Scientist: The target is the bacterial UPF0237 protein A2W80_04365, with this sequence: MNNNKEQVVITVLGANKPGILAGITRTIADSNVNVEDVSQKIMQDLFALMMMTDFSSANCSFEDFQSRMQAMGDQLQVKVFIQHEDVFRYQHRL

The starting nanobody, numbered sequentially along its chain, is: QVQLVESGGSLVQPGGSLRLSCAASGRSLNNLILGWFRQAPGKEREFVAAIIWRTGNTNYADSAKGRFTLSRDNTKNTVYLQMNSLKPDDTAVYYCAAIYLLPPGRHIHFDIYWGQGTQVTVSS

Predicted structure:
Amino acid sequence: MNNNKEQVVITVLGANKPGILAGITRTIADSNVNVEDVSQKIMQDLFALMMMTDFSSANCSFEDFQSRMQAMGDQLQVKVFIQHEDVFRYQHRL
Amino acid sequence: QVQLVESGGSLVQPGGSLRLSCAASGRSLNNLILGWFRQAPGKEREFVAAIIWRTGNTNYADSAKGRFTLSRDNTKNTVYLQMNSLKPDDTAVYYCAAIYLLPPGRHIHFDIYWGQGTQVTVSS
């Protein structure tokens, strides 16, 4: 019963301004990706966001998702980093 | 705990070059985004460049593109920022930062670790 859940971590960094979260979450929703958890920190003018998402029902490839998120980041003038679960799950086994 | 030690900051003339180093210790870097921020006197801290350690994917601020290059040395757990064509506007304290994703659980949590900074001064 430990399922083939496919987790993707999204990290967003940039100057704090209105609309960042809205743009990021719209792109996630349009890709049919579920958000499982969100953590946000604002440090003076720095916006930092990390989201755990479930990619298993996505309507696009991981590469396409990366491209969509990068494009949204460019539009919002923030930096978006995307890490597939393999990066952090295998680190735990070591 | 992740410890970050920056080095390489110096006084240089306009048009000169510097290489900054950030050595990371204490934990595996495979779940890190490691990068550089800078803060000039009287200004807000701003993003310069960052790398996803495991994949090598890099990202640069517009002010850095074409002039600054990130690289890494996996054997030394170190990132380098090669800065070319330096301008007086690049004068700042440069901070290394690590964003560490904690292992997955019911709630995502992340930490941000900062180095103590290294001073870069570009003056004629």
């Amino acid at each position: 019963m430990n399922n083939n859940k496919e987790q993707v971590v999204i990290t967003v960094l940039g100057a704090n301004k209105p609309g960042i979260l809205a743009g990021i979450t719209r792109t996630i929703a349009d890709s049919n990706v579920n958000v499982e958890d969100v953590s946000q920190k604002i440090m003076q003018d720095l916006f930092a966001l990390m989201m755990m998402t479930d990619f298993s029902s996505a309507n696009c490839s991981f590469e396409d998702f990366q491209s969509r998120m990068q494009a949204m980041g460019d539009q919002l003038q923030v930096k978006v980093f995307i890490q597939h679960e393999d990066v952090f799950r295998y680190q735990h086994r070591l | 705990q992740v410890q970050l030690v920056e080095s390489g900051g110096s006084l240089v003339q306009p048009g000169g070059s510097l290489r900054l180093s950030c050595a990371a210790s204490g934990r595996s870097l495979n779940n890190l985004i490691l990068g550089w921020f800078r803060q000039a006197p009287g200004k807000e801290r701003e993003f310069v460049a960052a790398i996803i350690w495991r994949t090598g994917n890099t990202n640069y601020a517009d002010s850095a593109k074409g002039r600054f290059t990130l690289s890494r040395d996996n054997t030394k757990n170190t990132v380098y920022l090669q800065m070319n064509s330096l301008k007086p506007d690049d004068t700042a304290v440069y901070y290394c930062a690590a964003i560490y994703l904690l292992p997955p659980g019911r709630h995502i949590h992340f930490d941000i670790y900062w180095g103590q900074g290294t001073q870069v001064t570009v003056s004629s």

Colleague: All the structures and outcomes here come from computation, and none has been measured in an experiment.

Scientist: What does p.Leu102Gln do in the nanobody's CDR3?

Colleague: It gives a better predicted binder and becomes the running best. Neither leucine nor glutamine keeps a steady hold on the target, so contacts don't explain the gain. A polar side chain may simply suit a position left facing water.

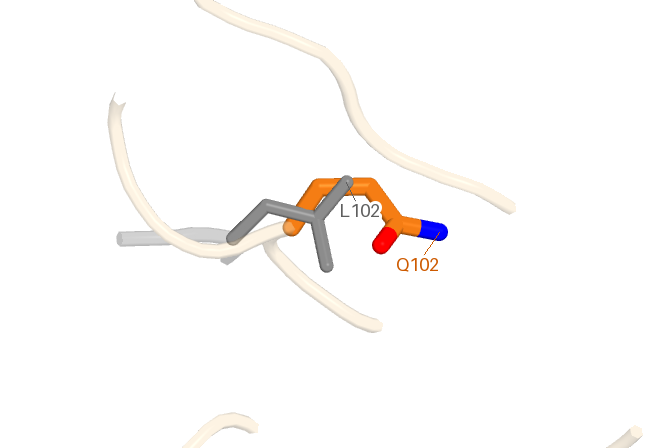
The site of p.Leu102Gln, with the old side chain gray and the new one orange; target residues, blue in these close-ups, are too distant to appear. The close-ups each come from a single predicted structure, whose polar contacts are dashed; some don't hold up in repeat predictions, and the text doesn't count them.

Scientist: And adding p.Thr58Ala, in CDR2?

Colleague: By the model, that candidate is more likely to bind, so the running best now carries both mutations. Position 58 has no lasting target contact before or after. The nanobody's framework Phe47 newly rests against target Leu13, so any benefit is probably indirect.

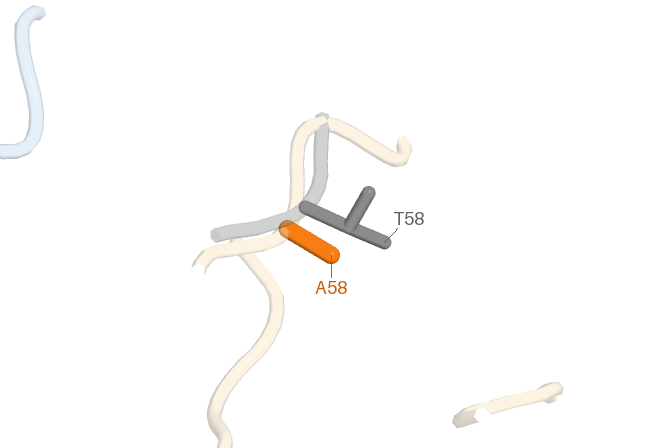
The site of p.Thr58Ala, with no target residue near enough to draw.

Scientist: How about p.His107Phe+p.Ile108Val in CDR3?

Colleague: It is a far poorer predicted binder, and we drop it. In the running best, His107 hydrogen-bonds to target Asp37, while Ile108 bonds to Asp37 through its backbone and lies against Val38, Met50, Met51 and Met52. The candidate has no reliable placement on the target. Phenylalanine cannot make histidine's hydrogen bond and valine fills less space, but their effects can't be separated.

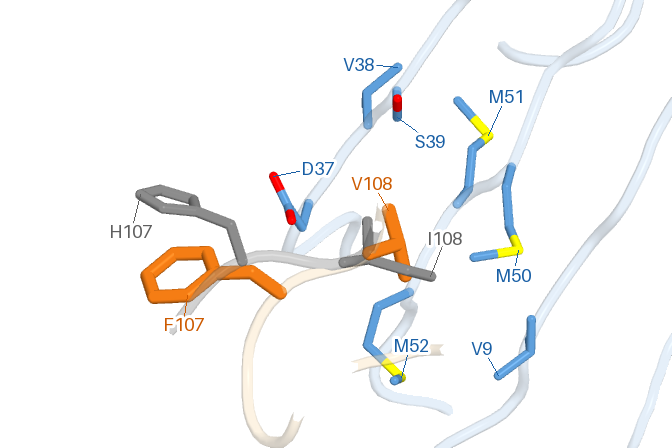
The p.His107Phe+p.Ile108Val sites beside target Asp37, Val38, Ser39, Met50, Met51 and Met52.

Scientist: What if CDR3 loses a side chain, with p.Leu101Gly?

Colleague: The candidate is about as likely to bind, by the model, and the running best stands. Leu101 sits against target Val9 and Met50, whereas glycine only grazes Met50. The nanobody's Phe110 picks up target Leu49, and its Phe47 leaves Leu13. Leucine's hydrophobic contacts here appear dispensable.

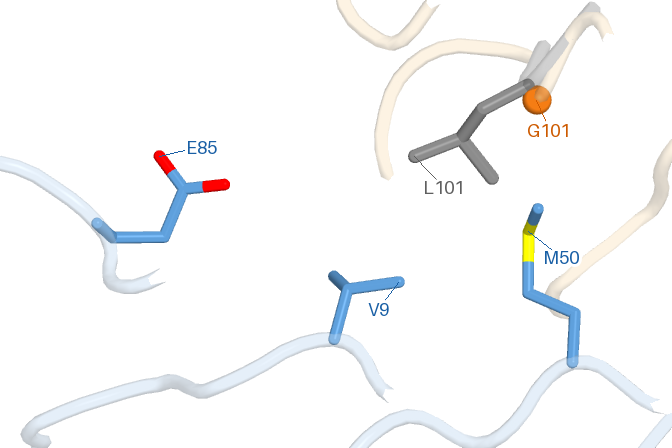
The p.Leu101Gly site near target Val9, Met50 and Glu85.

Scientist: What comes of p.Ile52Asn in CDR2?

Colleague: A much poorer predicted binder, which is set aside. Ile52 lies against Phe81 and Gln83 on a target strand, and with asparagine the model cannot settle on a docking position. A polar amide is probably a bad substitute for a branched hydrocarbon against that aromatic ring.

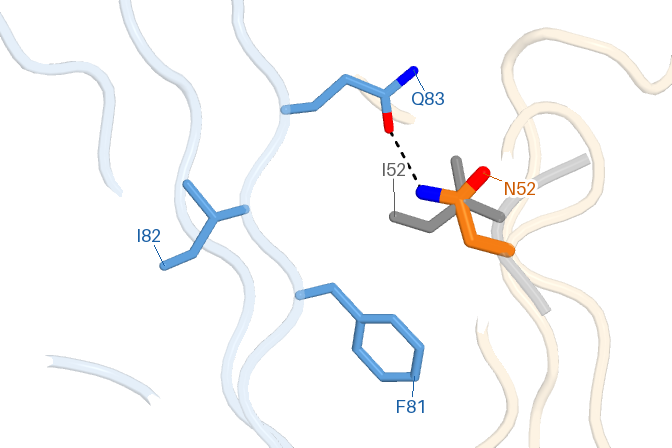
The p.Ile52Asn site beside target Phe81, Ile82 and Gln83.

Scientist: And p.Ile108Tyr+p.Phe110Leu, both in CDR3?

Colleague: The model rates it less likely to bind, so neither mutation stays. Tyr108 retains the backbone bond to target Asp37, but of isoleucine's packing partners it keeps only Met52. Phe110 covers target Ser39, Lys41, Ala48 and Met50, with a backbone bond to Lys41. Leucine preserves most of that, trading packing on Ser39 for a backbone bond. Thinner hydrophobic packing may be the cost, though either mutation could be responsible.

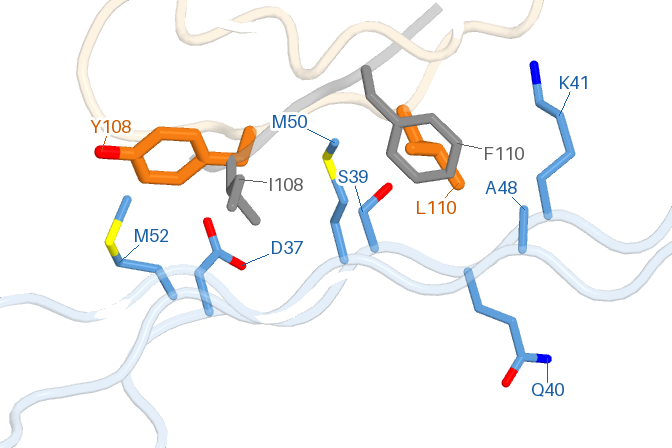
The p.Ile108Tyr+p.Phe110Leu sites with target Asp37, Ser39, Lys41, Ala48, Met50 and Met52.

Scientist: How does p.Ile33Leu in CDR1 fare?

Colleague: It is a poorer predicted binder and isn't kept. Ile33 touches target Thr11 and Phe81, while leucine reaches only Phe81. The nanobody gains contacts with target Val87 and Phe88, but loses Leu101's packing and the salt bridge from its Asp111 to target Lys41. Since these side chains are isomers, the branching pattern seems to matter.

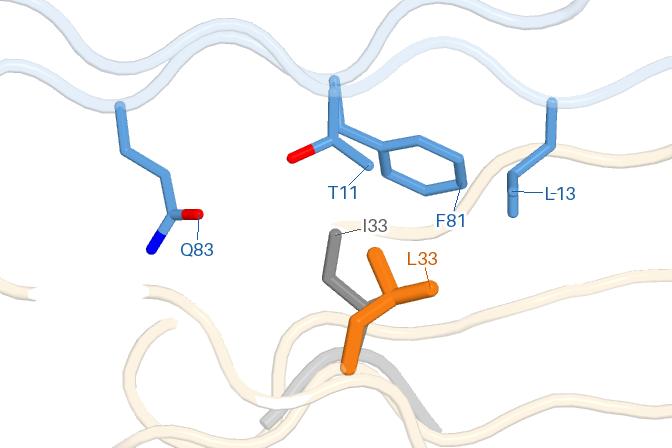
The p.Ile33Leu site near target Thr11, Leu13, Phe81 and Gln83.

Scientist: What about p.Phe110Pro?

Colleague: By the model it is far less likely to bind, and the running best is unchanged. No trustworthy arrangement of the complex emerges. Proline removes the aromatic ring lying across the target's strands, lacks a backbone NH and restricts the loop's shape. Any of these could upset the fit along target Ser39 and Lys41.

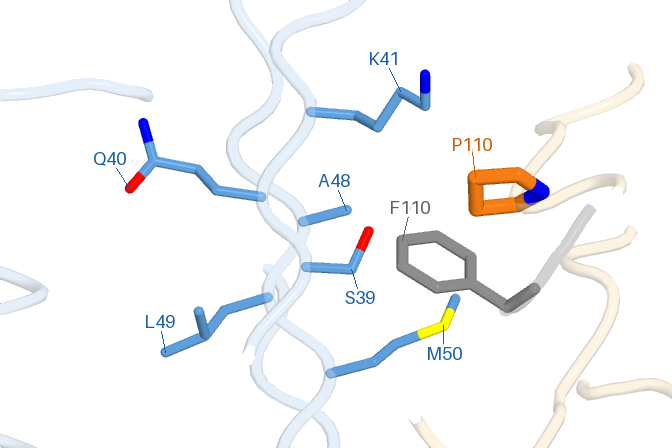
The p.Phe110Pro site facing target Ser39, Gln40, Lys41, Ala48 and Met50.

Scientist: Suppose we pair a CDR2 mutation with one in CDR3, p.Asn59Thr+p.Phe110Leu?

Colleague: That makes a poorer predicted binder, also discarded. Asn59 rests on target Lys79 and Phe81 and hydrogen-bonds to the backbone of Val80. Threonine meets target Leu13 and Gly14 instead, and the nanobody shifts, its Ile33 leaving Thr11 and Phe81. Leu110 stays on phenylalanine's patch without the backbone bond to Lys41. Asparagine may help hold the alignment, but this pair doesn't isolate its role.

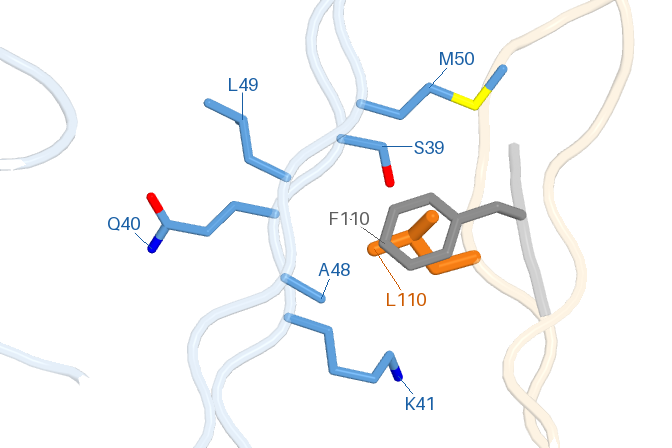
The p.Phe110Leu mutation of this pair, with target Ser39, Gln40, Lys41, Ala48 and Met50.

Scientist: And p.Asn59Trp alone?

Colleague: This candidate is much less likely to bind, by the model, so asparagine stays. Tryptophan lies against target Leu13, Gly14 and Lys79, with no bond to Val80. Again the nanobody moves, and its Ile33 swaps Thr11 and Phe81 for Leu13. Both replacements suggest that asparagine's compact amide suits the edge of this target strand.

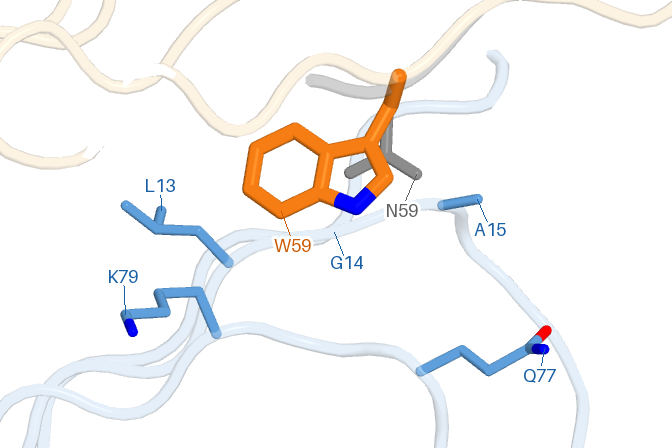
The p.Asn59Trp site near target Leu13, Gly14 and Lys79, with the old binder laid onto the new pose.

Scientist: What happens with p.His107Asn?

Colleague: We get a poorer predicted binder and keep histidine. Its hydrogen bond to target Asp37 dwindles to a faint touch with asparagine. The nanobody's Ile108 also loses target Val38, and its Phe47 loses Leu13. Asparagine can donate hydrogen bonds, but may be too short or badly angled here.

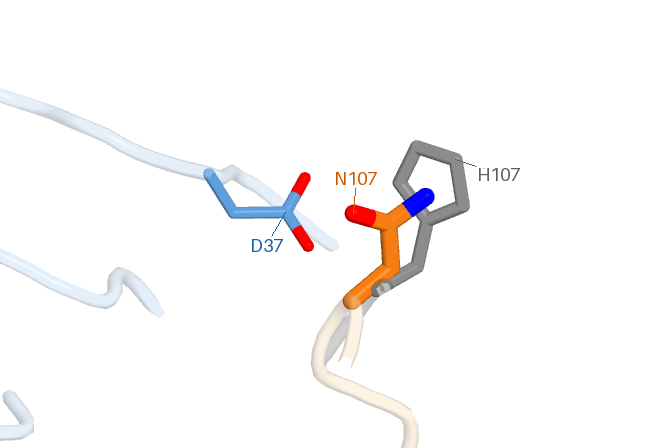
The p.His107Asn site beside target Asp37.

Scientist: How does the model take p.Phe110Val?

Colleague: As a far poorer predicted binder, so it goes no further. Valine still touches target Ser39, Lys41 and Met50, but misses Ala48, and the backbone bond moves from Lys41 to Ser39. Being hydrophobic is apparently not enough: a short side chain probably leaves this patch underfilled.

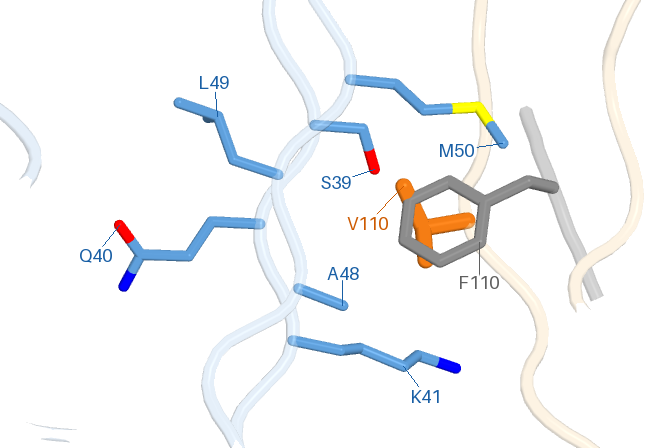
The p.Phe110Val site facing target Ser39, Lys41, Ala48 and Met50.

Scientist: And the CDR3 pair p.Leu101Trp+p.His107Pro?

Colleague: It is a comparable predicted binder, so the running best holds. Tryptophan keeps target Val9 and Met50 and adds Glu85 and Phe88, while proline scarcely meets Asp37. The added packing might offset the lost hydrogen bond, or proline might favor a useful loop shape. Either way, histidine's bond is not indispensable in every setting.

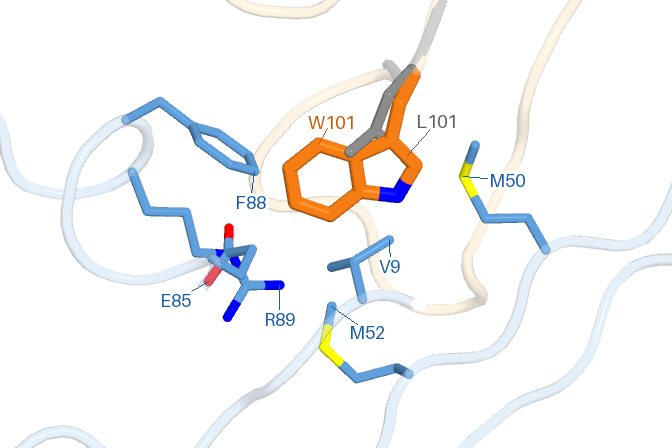
The p.Leu101Trp mutation of this pair, near target Val9, Met50, Glu85 and Phe88.

Scientist: What does removing a CDR3 charge do, with p.Asp111Gln?

Colleague: It leaves the candidate less likely to bind, by the model, and aspartate is retained. Asp111 forms a salt bridge with target Lys41, whereas neutral glutamine finds no steady partner. Losing that attraction is a plausible cause, although the nanobody's Asn59 also gives up its bond to target Val80.

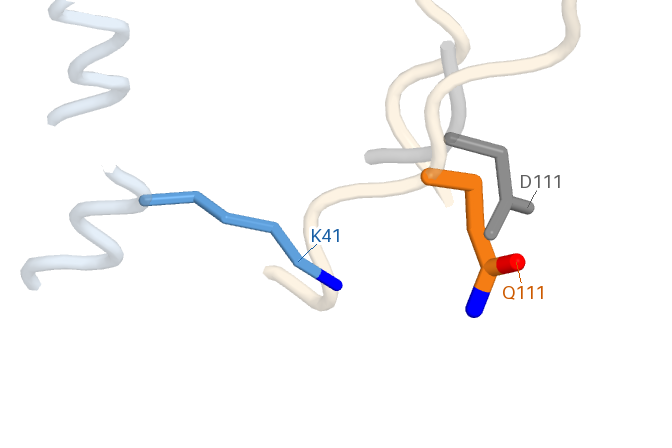
The p.Asp111Gln site beside target Lys41.

Scientist: What about adding a hydroxyl, with p.Phe110Tyr?

Colleague: The result is a poorer predicted binder, and phenylalanine stays. Tyrosine keeps target Ser39, Lys41 and Met50, but loses Ala48 and the backbone bond to Lys41. The neighboring salt bridge from the nanobody's Asp111 goes too. The hydroxyl may not fit this largely nonpolar spot, nudging the ring out of place.

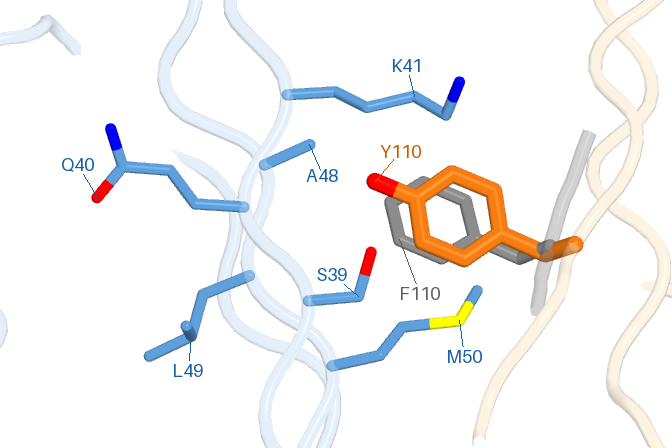
The p.Phe110Tyr site facing target Ser39, Lys41, Ala48 and Met50.

Scientist: Back in CDR2, how does p.Ile52Trp do?

Colleague: The model finds it far less likely to bind, and it is dropped. Tryptophan keeps target Phe81 but exchanges Gln83 for Thr11. The nanobody shifts, gaining contacts with target Gln91 and His92 while its Phe47 leaves Leu13 and Phe81 and its Asn59 releases Val80. Together with asparagine, this suggests position 52 needs both nonpolar character and modest size.

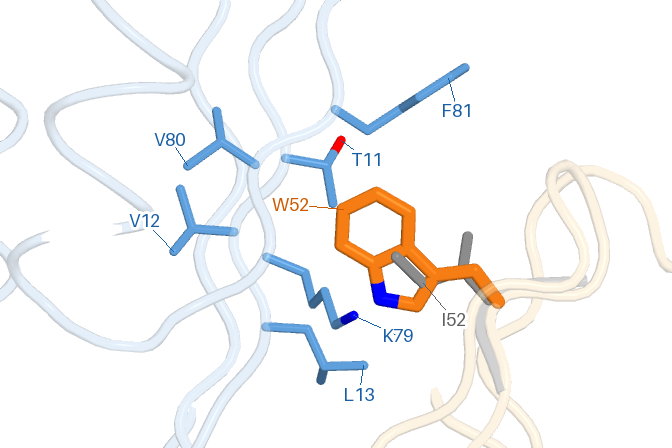
The p.Ile52Trp site near target Thr11, Leu13 and Phe81, with the old binder laid onto the new pose.

Scientist: And p.Ala50Leu+p.Ile52Met, in the same loop?

Colleague: That is a much poorer predicted binder, so the running best remains. Methionine preserves isoleucine's contacts with target Phe81 and Gln83, but Leu50 meets target Leu13 where alanine met Phe81. The nanobody is displaced, with the same losses at its Phe47 and Asn59. Crowding around Phe81 could explain this, though neither mutation can be blamed alone.

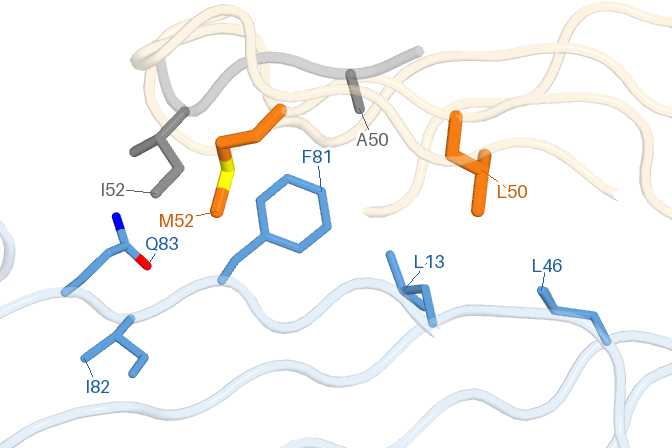
The p.Ala50Leu+p.Ile52Met sites with target Leu13, Phe81, Ile82 and Gln83.

Scientist: What about p.Asn30Asp+p.Pro104Thr, in CDR1 and CDR3?

Colleague: It is a better predicted binder and becomes the running best. Neither old residue has a steady target contact. Now Asp30 forms a salt bridge with target Arg89, and Thr104 hydrogen-bonds to the backbone of Gln91 while resting against Gln91 and Arg93. The nanobody's Asn31 and Pro103 also bond to the backbone of this C-terminal stretch. These gains seem to outweigh losing the bonds from its Phe110 and Asp111 to target Lys41, but the credit belongs to the pair.

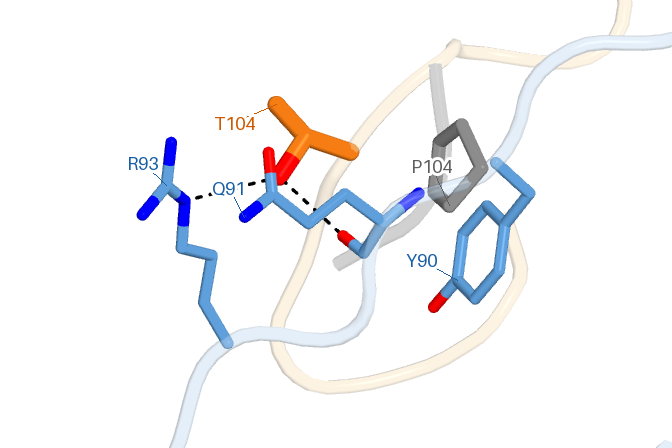
The p.Pro104Thr mutation of this pair, beside target Tyr90, Gln91 and Arg93.

Scientist: And p.Leu34Ile in CDR1, on top of that?

Colleague: By the model it is less likely to bind, so leucine stays. Neither side chain steadily touches the target. The nanobody's Phe110 regains its bond to target Lys41, but its Asn31 loses Arg89, Thr55 loses Val87, and Asp62 loses a salt bridge with Lys79. Altered packing inside the nanobody may be repositioning its loops.

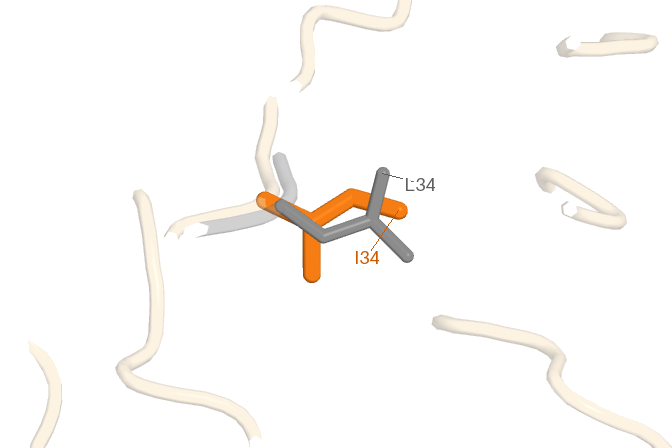
The site of p.Leu34Ile, with no target residue close enough to show.

Scientist: Which design comes out best overall?

Colleague: The one carrying p.Asn30Asp+p.Thr58Ala+p.Leu102Gln+p.Pro104Thr. It is a far better predicted binder than the start, with a confidently modelled interface, and its sequence is: QVQLVESGGSLVQPGGSLRLSCAASGRSLDNLILGWFRQAPGKEREFVAAIIWRTGNANYADSAKGRFTLSRDNTKNTVYLQMNSLKPDDTAVYYCAAIYLQPTGRHIHFDIYWGQGTQVTVSS

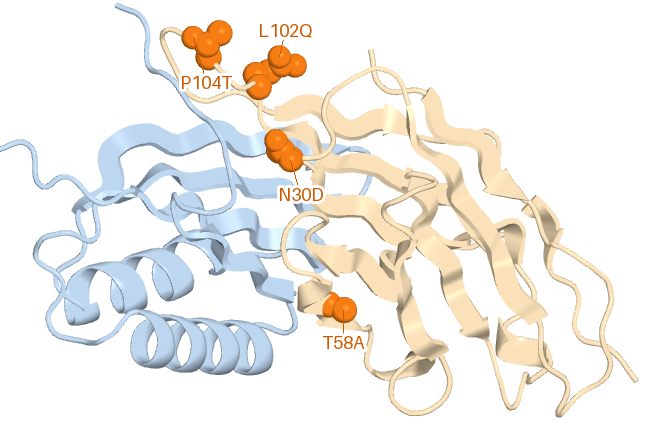
The whole final complex, with the target pale blue, the binder pale orange and the side chains that differ from the start as orange spheres.

Scientist: So what does this target want from a binder?

Colleague: The predictions favor close-fitting hydrophobic side chains on its strands. Around target Phe81, that means the nanobody's Ile33, Ala50 and Ile52, with Asn59 bonding to the Val80 backbone. Around target Met50, they favor Ile108 and especially Phe110, with His107 reaching Asp37 nearby.

They also favor polar contacts with the target's C-terminal stretch: acidic Asp30 opposite Arg89, and Thr104 opposite Gln91, with the nanobody's Gly105 and Arg106 extending the hydrogen bonding as far as target Leu94. Away from direct contact, they prefer Leu34, Ala58 and Gln102 in the nanobody, while its position 101 appears tolerant.

They argue against polar or bulky residues at nanobody position 52, tryptophan at 59, and shrinking or hydroxylating Phe110. Neutralizing Asp111 is also disfavored, though the best design manages without its salt bridge. Above all, they discourage mutations that move the nanobody off its fit around target Phe81, even when new contacts appear elsewhere.